The target is a bacterial carrier domain-containing protein.

Target sequence: MSSNTQEAAVLEAIYQALRTLNEERGPEEQIAIGPDTCLFGEGSALDSLSLVSVIVDLETSVSDQFGKAISLTDDKAMSRDPVPFTDVGALKTYILELLA

Starting nanobody, numbered sequentially along its chain: QVQLVESGGGLVQPGGSLRLSCVASGFTSFRSLLSVDGWFRQAPGKEREGLSRIGPAMEPETSYSDSVKGRFTISRDNAKNTVYLQMNSLKPEDTAVYYCAREELLLLRGGGTDYWGQGTQVTVSS

This is the structural model for those sequences.
């Protein structure tokens, strides 16, 4: 388990990516942001391009913040079952694994 | 290894029908659900022509070139990782090698096709 400080920083990075997405959305299309927010599949308010935008933004922001190049779009991420993009919690857990 | 494999080509008389299949193998379910699939064709001595596209699984909008609209139908079975092209009212000018193609949104390569099949011959003649 990563430290509480690192976990909180990763979670905040995810929240910030979702806030950036919300800046382009109308009041009735706002994504509720939290640890259980769905990112992919049934219940997700993100279309495919929005999800890709969030993933790419996170690759950059997390790599910069932690000084370690990570990839969320390589074969390792793509081969996982279940995929690490289902919800905020799954994504946080995967990013923490990459930073360890 | 990822690959696209077409089947269903052959010889058919004018006015006939064929159904092409394209099996995507080696792609995980997630990659396939975030892919845009399409069909292209190339006749000898001509430029490759885009025929049809189907968007990713959550936005499966279809589009067609004017040359095939109304005669050809693209569809996809996500569970089988297979894309289809139903070709009706075939004409001699439809004679070509047909290719399926896949663009993966997560590769972020600035548009355009990331993977191509080897092609299947369709010949429309008496």
């Amino acid at each position: 388990m990563s430290s509480n400080t690192q976990e909180a920083a990763v979670l905040e990075a995810i929240y910030q990516a979702l806030r950036t997405l919300n800046e382009e959305r109308g009041p009735e299309e706002q994504i509720a942001i939290g640890p259980d927010t769905c990112l992919f599949g049934e219940g997700s308010a993100l279309d495919s391009l929005s999800l890709v935008s969030v993933i790419v933004d996170l690759e950059t922001s997390v790599s910069d913040q932690f000084g370690k190049a990570i990839s969320l779009t390589d074969d390792k991420a793509m081969s996982r079952d279940p995929v690490p993009f289902t919800d905020v919690g799954a994504l946080k857990t995967y990013i923490l694994e990459l930073l360890a | 290894q990822v690959q696209l494999v077409e089947s269903g080509g052959g010889l058919v008389q004018p006015g006939g029908s064929l159904r092409l299949s394209c099996v995507a193998s080696g792609f995980t379910s997630f990659r396939s659900l975030l892919s845009v699939d399409g069909w292209f064709r190339q006749a000898p001595g001509k430029e490759r022509e885009g025929l049809s596209r189907i968007g990713p699984a959550m936005e499966p909008e279809t589009s067609y070139s004017d040359s095939v609209k109304g005669r050809f139908t693209i569809s996809r079975d996500n569970a089988k990782n297979t894309v289809y092209l139903q070709m009706n009212s075939l004409k001699p000018e439809d004679t070509a090698v047909y290719y399926c193609a896949r663009e993966e949104l997560l590769l972020l390569r600035g548009g355009g096709t990331d993977y191509w099949g080897q092609g299947t011959q369709v010949t429309v003649s008496s």

All structures and outcomes here are computed predictions, and none has been checked by experiment.

The first round makes the substitution R31E in the nanobody's CDR1 loop, where Arg31 rests against the target's Met78. The predicted effect is negative, so the starting design remains the baseline, the best design so far and the one each new variant is built on. The variant has no reliably modelled position on the target. One possible reason is that glutamate, shorter and opposite in charge, cannot lie along methionine as arginine does.

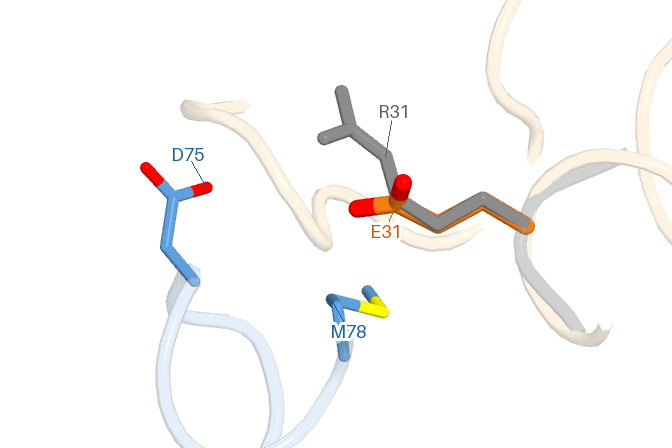
R31E overlaid on the earlier pose near target Asp75 and Met78, with the old side chain in gray, the new one in orange and target residues in blue. Here and below, any dashes link polar atoms that lie close in one sampled model; some don't hold up in repeat predictions, and the text doesn't count them.

Round two tries L34Y, also in CDR1, replacing a leucine that touches the target's Ser48. Here too the predicted effect is negative. The complex is too uncertain to show what tyrosine contacts, but its broad, rigid ring may need more room than this spot offers.

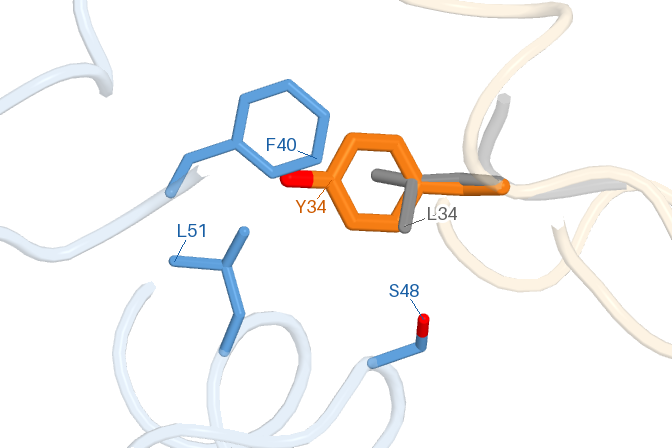
L34Y placed on the earlier pose, beside target Phe40, Ser48 and Leu51.

In CDR3, Leu105 sits against the target's Ser48 and Leu49, and round three changes it with L105H. The predicted effect is negative, and no dependable binding arrangement emerges. Two leucines make a natural nonpolar contact, which a flat, more polar histidine probably reproduces poorly.

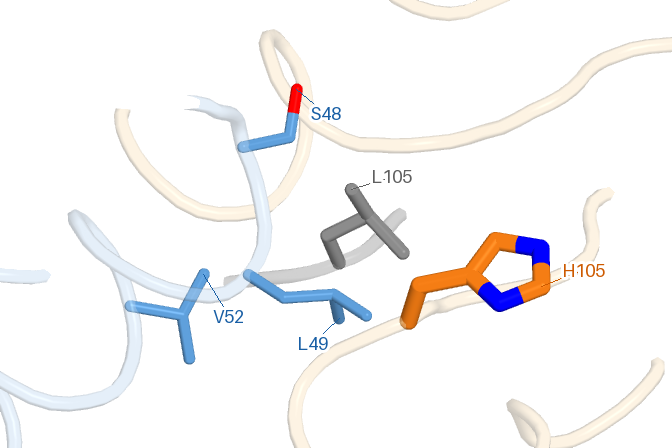
L105H with target Ser48, Leu49 and Val52.

Round four moves to CDR2 with E59N. Glu59 hydrogen bonds to both the backbone and side chain of the target's Ser48, while lying against the like-charged Asp47. The substitution has a negative predicted effect and leaves the binder's placement unresolved. Asparagine removes the possible charge repulsion, but it is shorter and may not reach Ser48. An awkward charge pairing can be worth tolerating when it comes with good hydrogen bonds.

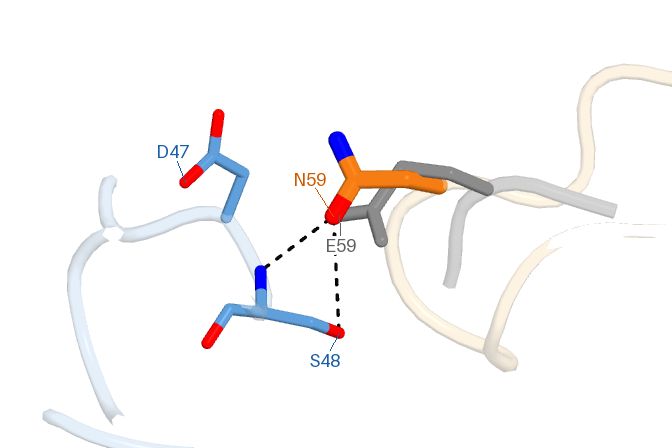
E59N next to target Asp47 and Ser48.

With L105I, round five swaps the CDR3 leucine that meets target Ser48 and Leu49 for its isomer. The predicted effect is negative, with no trustworthy structure to inspect. Isoleucine is just as large and similarly nonpolar, but it branches closer to the backbone, which suggests that shape matters at this position.

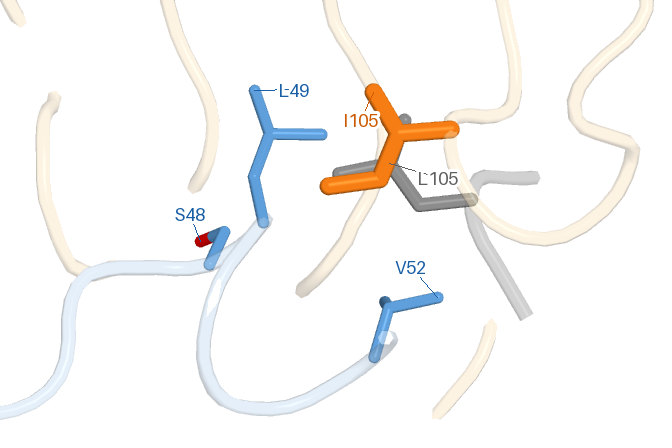
L105I alongside target Ser48, Leu49 and Val52.

The neighboring binder residue, Leu106, contacts the target's Val52 and Met78. Round six tests L106R, and the predicted effect is negative. Where arginine would settle is unclear, though pressing a charged group onto these nonpolar residues would probably strip away its water with little in return.

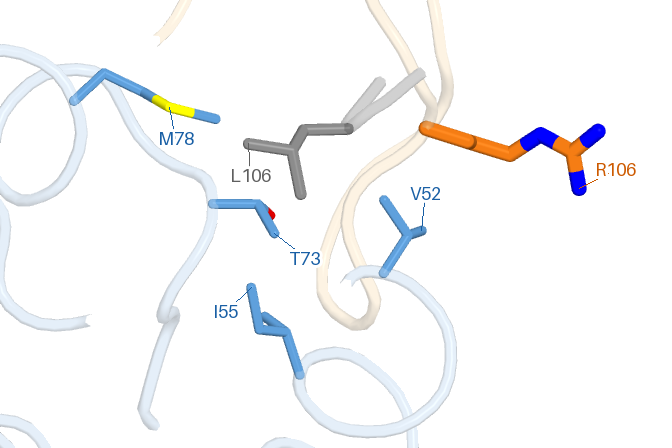
L106R superimposed on the earlier pose, among target Val52, Ile55, Thr73 and Met78.

Round seven, L105Y, puts an aromatic ring where the binder's leucine touches target Ser48 and Leu49. The predicted effect comes out negative, and the variant cannot be placed with confidence. Extra surface helps only if it fits, and tyrosine may be too bulky for a space that suits leucine.

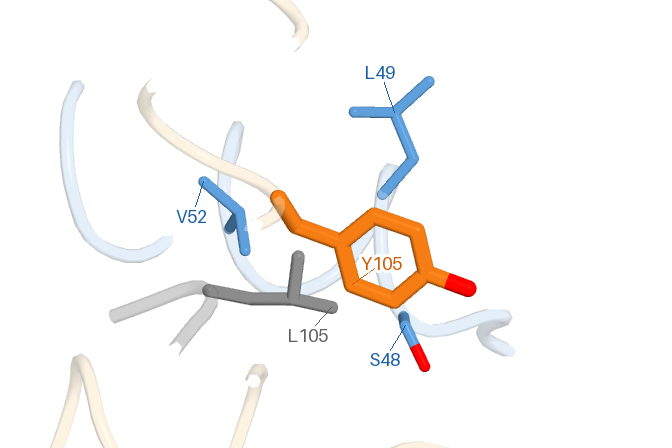
L105Y facing target Ser48, Leu49 and Val52.

In round eight, L106K replaces the CDR3 leucine lying on target Val52 and Met78 with lysine. This gives a negative predicted effect, leaving the starting design as the baseline. The new contacts are uncertain, but lysine and arginine together suggest that a long, positively charged side chain is a poor match for this nonpolar patch.

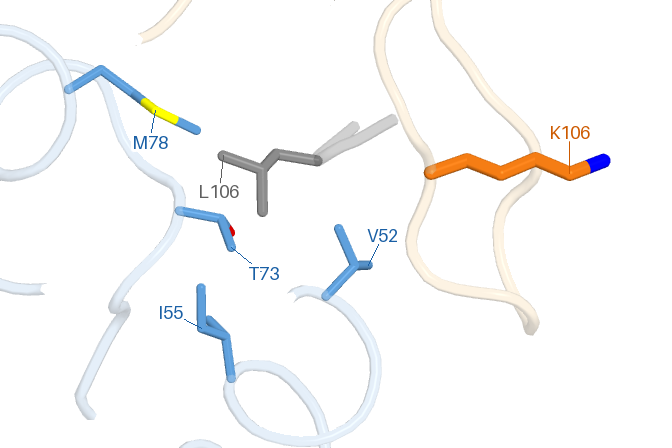
L106K set on the earlier pose, with target Val52, Ile55, Thr73 and Met78.

Round nine makes E104D, shortening a CDR3 glutamate that has no consistent contact with the target. The predicted effect is strongly positive, and this variant becomes the baseline. Asp104 makes no consistent contact either, while over in CDR1, Phe30 gains one with the target's Ile55. The contacts alone do not explain so large a change. Aspartate keeps the charge and holds it closer to the backbone, which might favor a loop shape that presents the surrounding residues better.

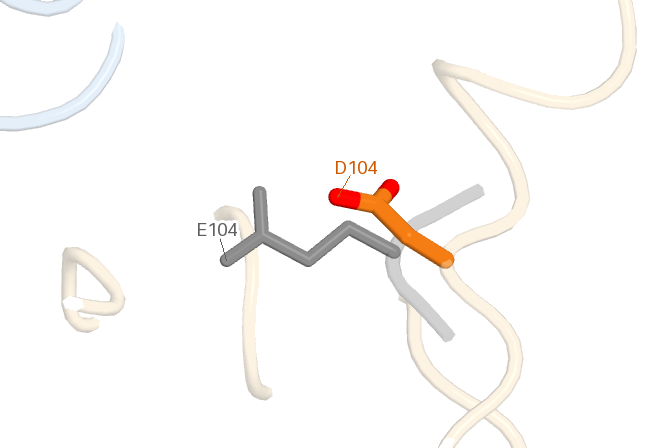
E104D, with no target residue near enough to be drawn.

Working from the Asp104 baseline, round ten introduces M58G in CDR2, where Met58 now leans on the target's Phe40 and Gly41. The predicted effect is strongly negative, and the modelled complex is unreliable. Glycine removes the whole side chain and loosens the backbone, so the binder probably loses its nonpolar hold on this target loop.

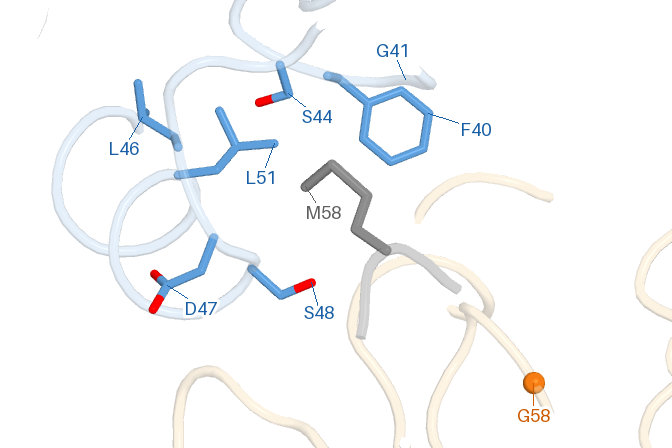
M58G overlaid on the earlier pose, near target residues including Phe40, Gly41 and Ser48.

Round eleven tries L105V on the CDR3 leucine, which in this baseline touches the target's Leu49. The result is a strongly negative predicted effect, without a credible binding geometry. Valine branches early, like isoleucine, and has less reach. Since histidine and tyrosine also fall short, the position seems to need leucine's particular length and shape.

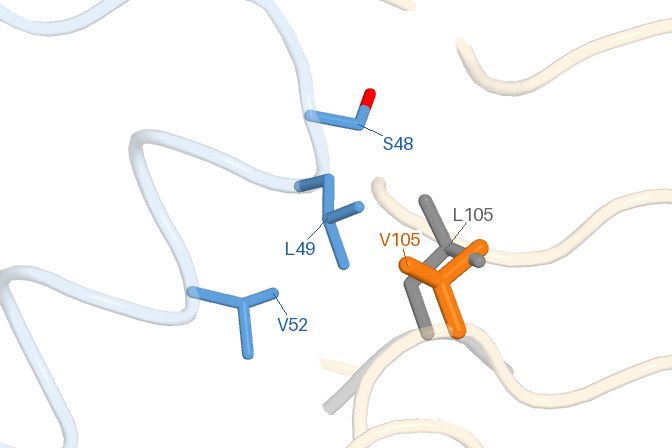
L105V beside target Ser48, Leu49 and Val52.

The binder's Phe30 nestles among the target's Phe40, Ile55, Met78, Val83 and Phe85. Round twelve changes it with F30R, and the predicted effect is strongly negative. No well-defined complex results. The likely problem is that this hydrophobic pocket offers little to compensate for burying arginine's charge.

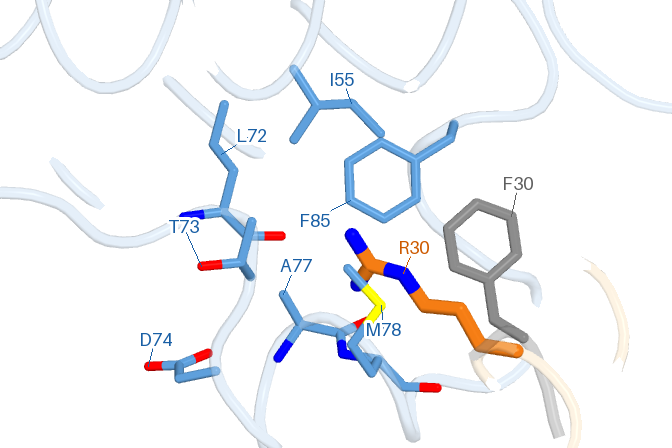
F30R placed on the earlier pose, among target residues including Ile55, Met78 and Phe85.

Round thirteen makes F30L at the same CDR1 site, replacing the ring that contacts target Phe40, Ile55, Met78, Val83 and Phe85. The predicted effect is positive, so F30L joins E104D in the baseline. Leu30 keeps Phe40, Met78 and Phe85, gives up Ile55 and Val83, and picks up the target's Thr73.

Elsewhere on the binder, Ser29 gains a hydrogen bond to target Asp75, Leu34 reaches target Leu51, and Leu106 meets target Ile55. A smaller side chain that is still hydrophobic may satisfy the pocket while letting nearby residues settle more closely.

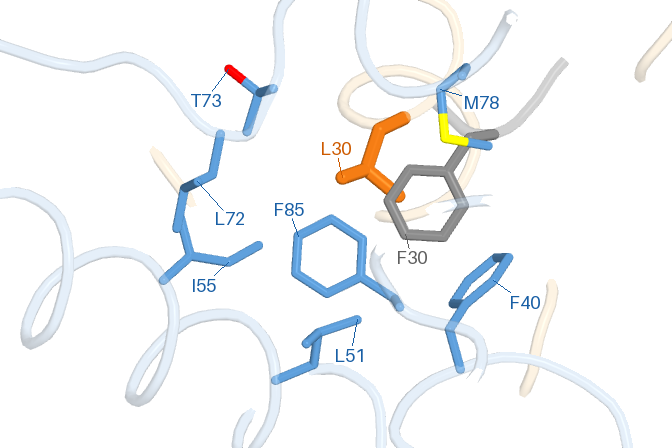
F30L surrounded by target residues including Phe40, Ile55, Thr73, Met78 and Phe85.

Next door in CDR1, Ser29 hydrogen bonds to the target's Asp75 through both its backbone and its side chain, and touches target Met78. Round fourteen substitutes it with S29R, for a strongly negative predicted effect. Arg29 holds no lasting contact with the target. The binder's Thr28 loses its hydrogen bond to the backbone of target Thr73 and now touches Met78, while binder Leu30 also loses Thr73. Arginine could in principle pair with aspartate, but it appears too large for the close approach that serine allows.

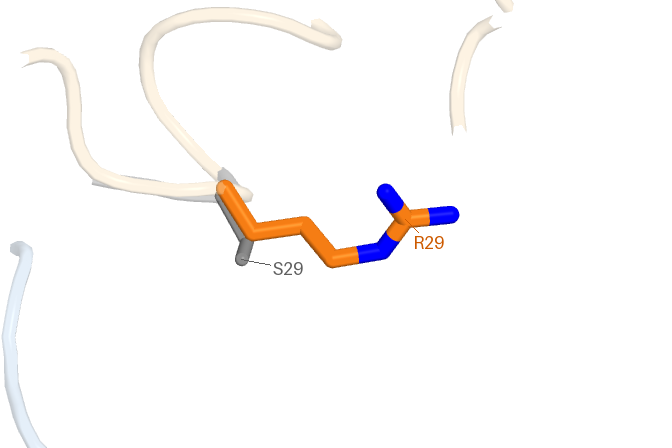
S29R with the old binder laid onto the new pose, and no target residue close enough to draw.

Round fifteen applies L106V to the CDR3 leucine, which now contacts the target's Val52, Ile55 and Thr73. Its predicted effect is positive, and the baseline carries it forward with E104D and F30L. Val106 touches only Val52, but the binder's Arg31 gains a hydrogen bond to target Thr73, and its Leu105 now reaches Val52 as well. Unlike arginine or lysine, valine keeps the position nonpolar, and its smaller size plausibly leaves room for those other contacts.

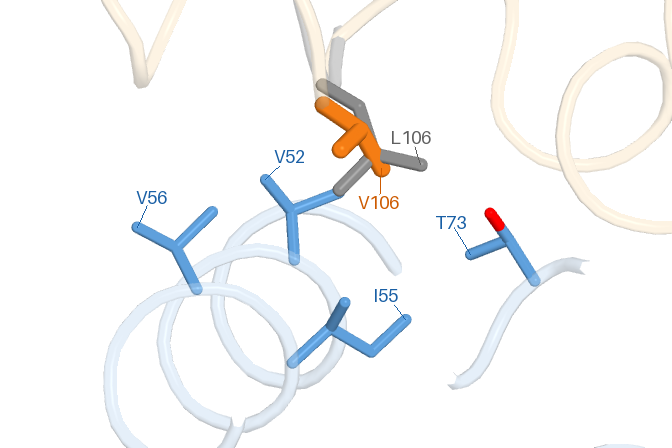
L106V with target Val52, Ile55, Val56 and Thr73.

In round sixteen, T28V alters a CDR1 threonine that hydrogen bonds to the backbone of target Thr73 and rests on Asp75. The predicted effect is strongly negative. Val28 lies against the target's Met78 and Ser79 instead. The binder's Ser29 loses its backbone hydrogen bond to Asp75, and its Arg31 no longer bonds to or touches Thr73. Valine is nearly threonine's shape, with a methyl in place of the hydroxyl, so that hydroxyl probably helps align this whole stretch of the loop.

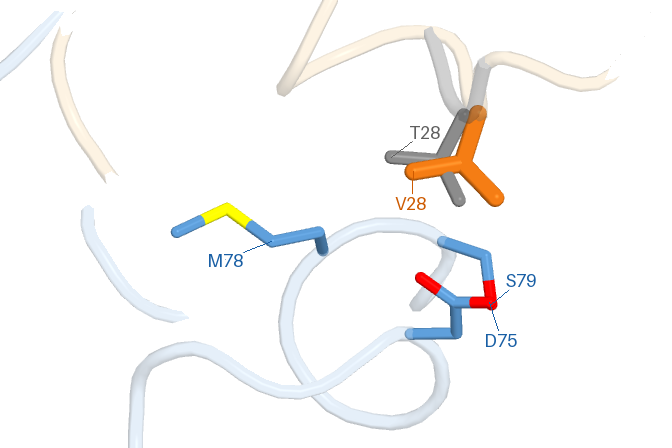
T28V with the old binder laid onto the new pose, near target Asp75, Met78 and Ser79.

Round seventeen tests R109N in CDR3. In the baseline, Arg109 lies along Val52, Ser53 and Val56 on a target helix and hydrogen bonds to Ser53. A strongly negative predicted effect follows, and the binder's position becomes uncertain. Asparagine can form hydrogen bonds, but is probably too short to cover the valines and reach the serine.

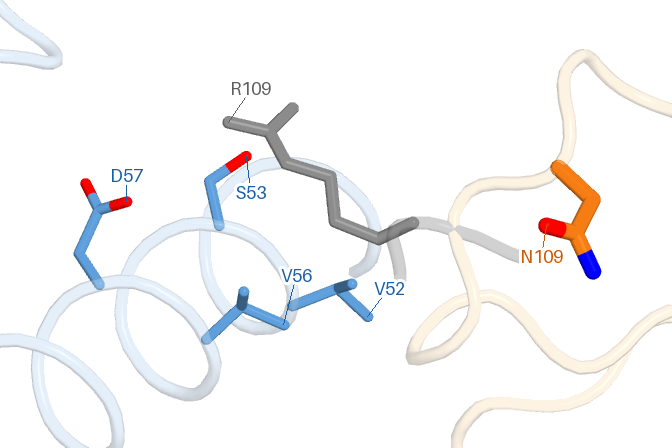
R109N superimposed on the earlier pose, by target Val52, Ser53, Val56 and Asp57.

R109F, in round eighteen, puts a large nonpolar ring in place of the same arginine, with its contacts to target Val52, Ser53 and Val56. The predicted effect is again strongly negative, with no dependable model of the contacts. Phenylalanine's side chain cannot make the hydrogen bond to Ser53. Taken with asparagine, this suggests that the site needs both a long, flexible stem and a polar tip.

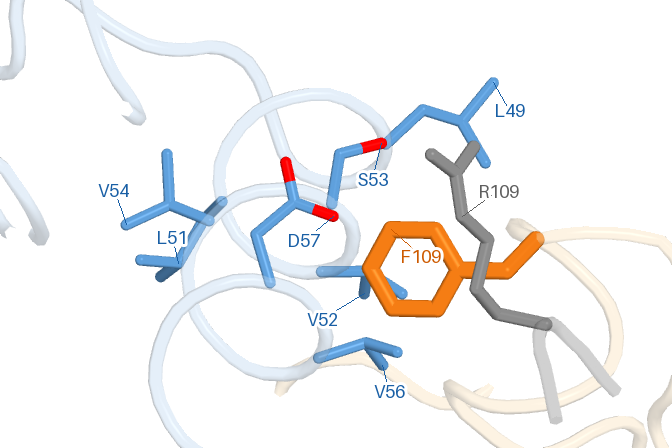
R109F set on the earlier pose, near target residues including Val52, Ser53 and Val56.

Round nineteen makes P56G in CDR2, where Pro56 touches the target's Ser48. The predicted effect is strongly negative, and the baseline stands. The variant has no convincing placement on the target. Trading the most constrained residue for the most flexible may both remove the contact and unsettle the loop that carries the binder's Met58 and Glu59.

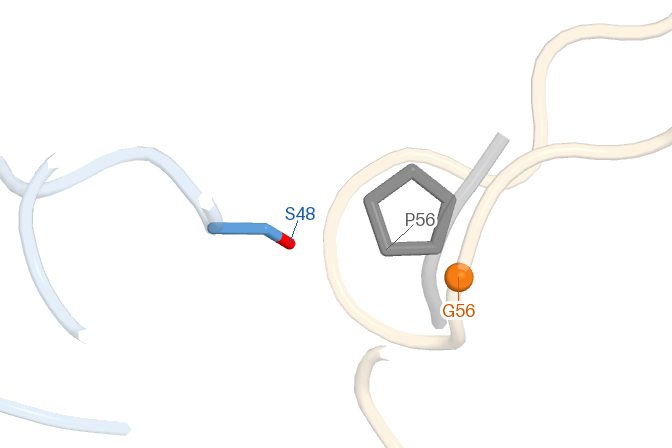
P56G next to target Ser48.

The best design in the series combines F30L, E104D and L106V, and its predicted ranking is far above that of the start.

Final sequence: QVQLVESGGGLVQPGGSLRLSCVASGFTSLRSLLSVDGWFRQAPGKEREGLSRIGPAMEPETSYSDSVKGRFTISRDNAKNTVYLQMNSLKPEDTAVYYCAREDLVLLRGGGTDYWGQGTQVTVSS

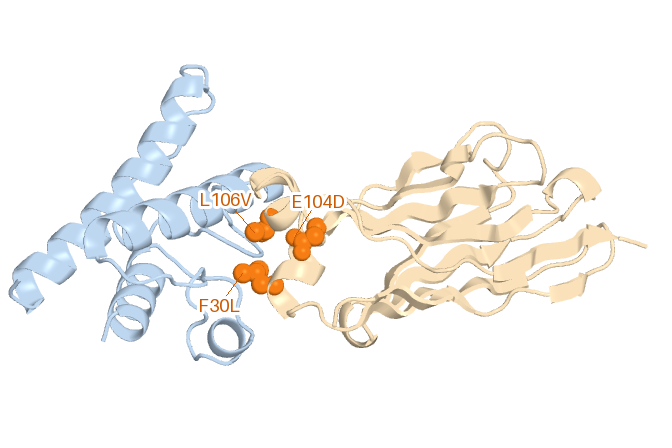
The whole final complex, with the target in pale blue, the binder in pale orange and the side chains that differ from the start as orange spheres.

Against this target, the predictions favor well-fitted nonpolar side chains bordered by hydrogen bonds. In CDR1, leucine at position 30 suits the pocket around target Phe40, Met78 and Phe85 better than phenylalanine does. The small hydroxyl residues Thr28 and Ser29, together with Arg31, tie that loop to the target's Thr73 and Asp75, and leucine is preferred to tyrosine at binder position 34.

In CDR2, the favored residues are a rigid Pro56, Met58 against the target's Phe40 and Gly41, and Glu59 bonded to target Ser48 despite the nearby negative charge. CDR3 covers the target's helical surface from Leu49 to Val56, and does best with leucine at 105, a compact valine at 106 and arginine at 109. Aspartate is strongly preferred to glutamate at binder position 104, even without a steady target contact of its own.

The predictions argue against putting long, charged side chains at the binder's hydrophobic positions 30 and 106, glycine at 56 or 58, or an acidic residue at 31. They also disfavor reshaping its Leu105, or giving up the hydrogen bonds made from positions 28, 29, 59 and 109.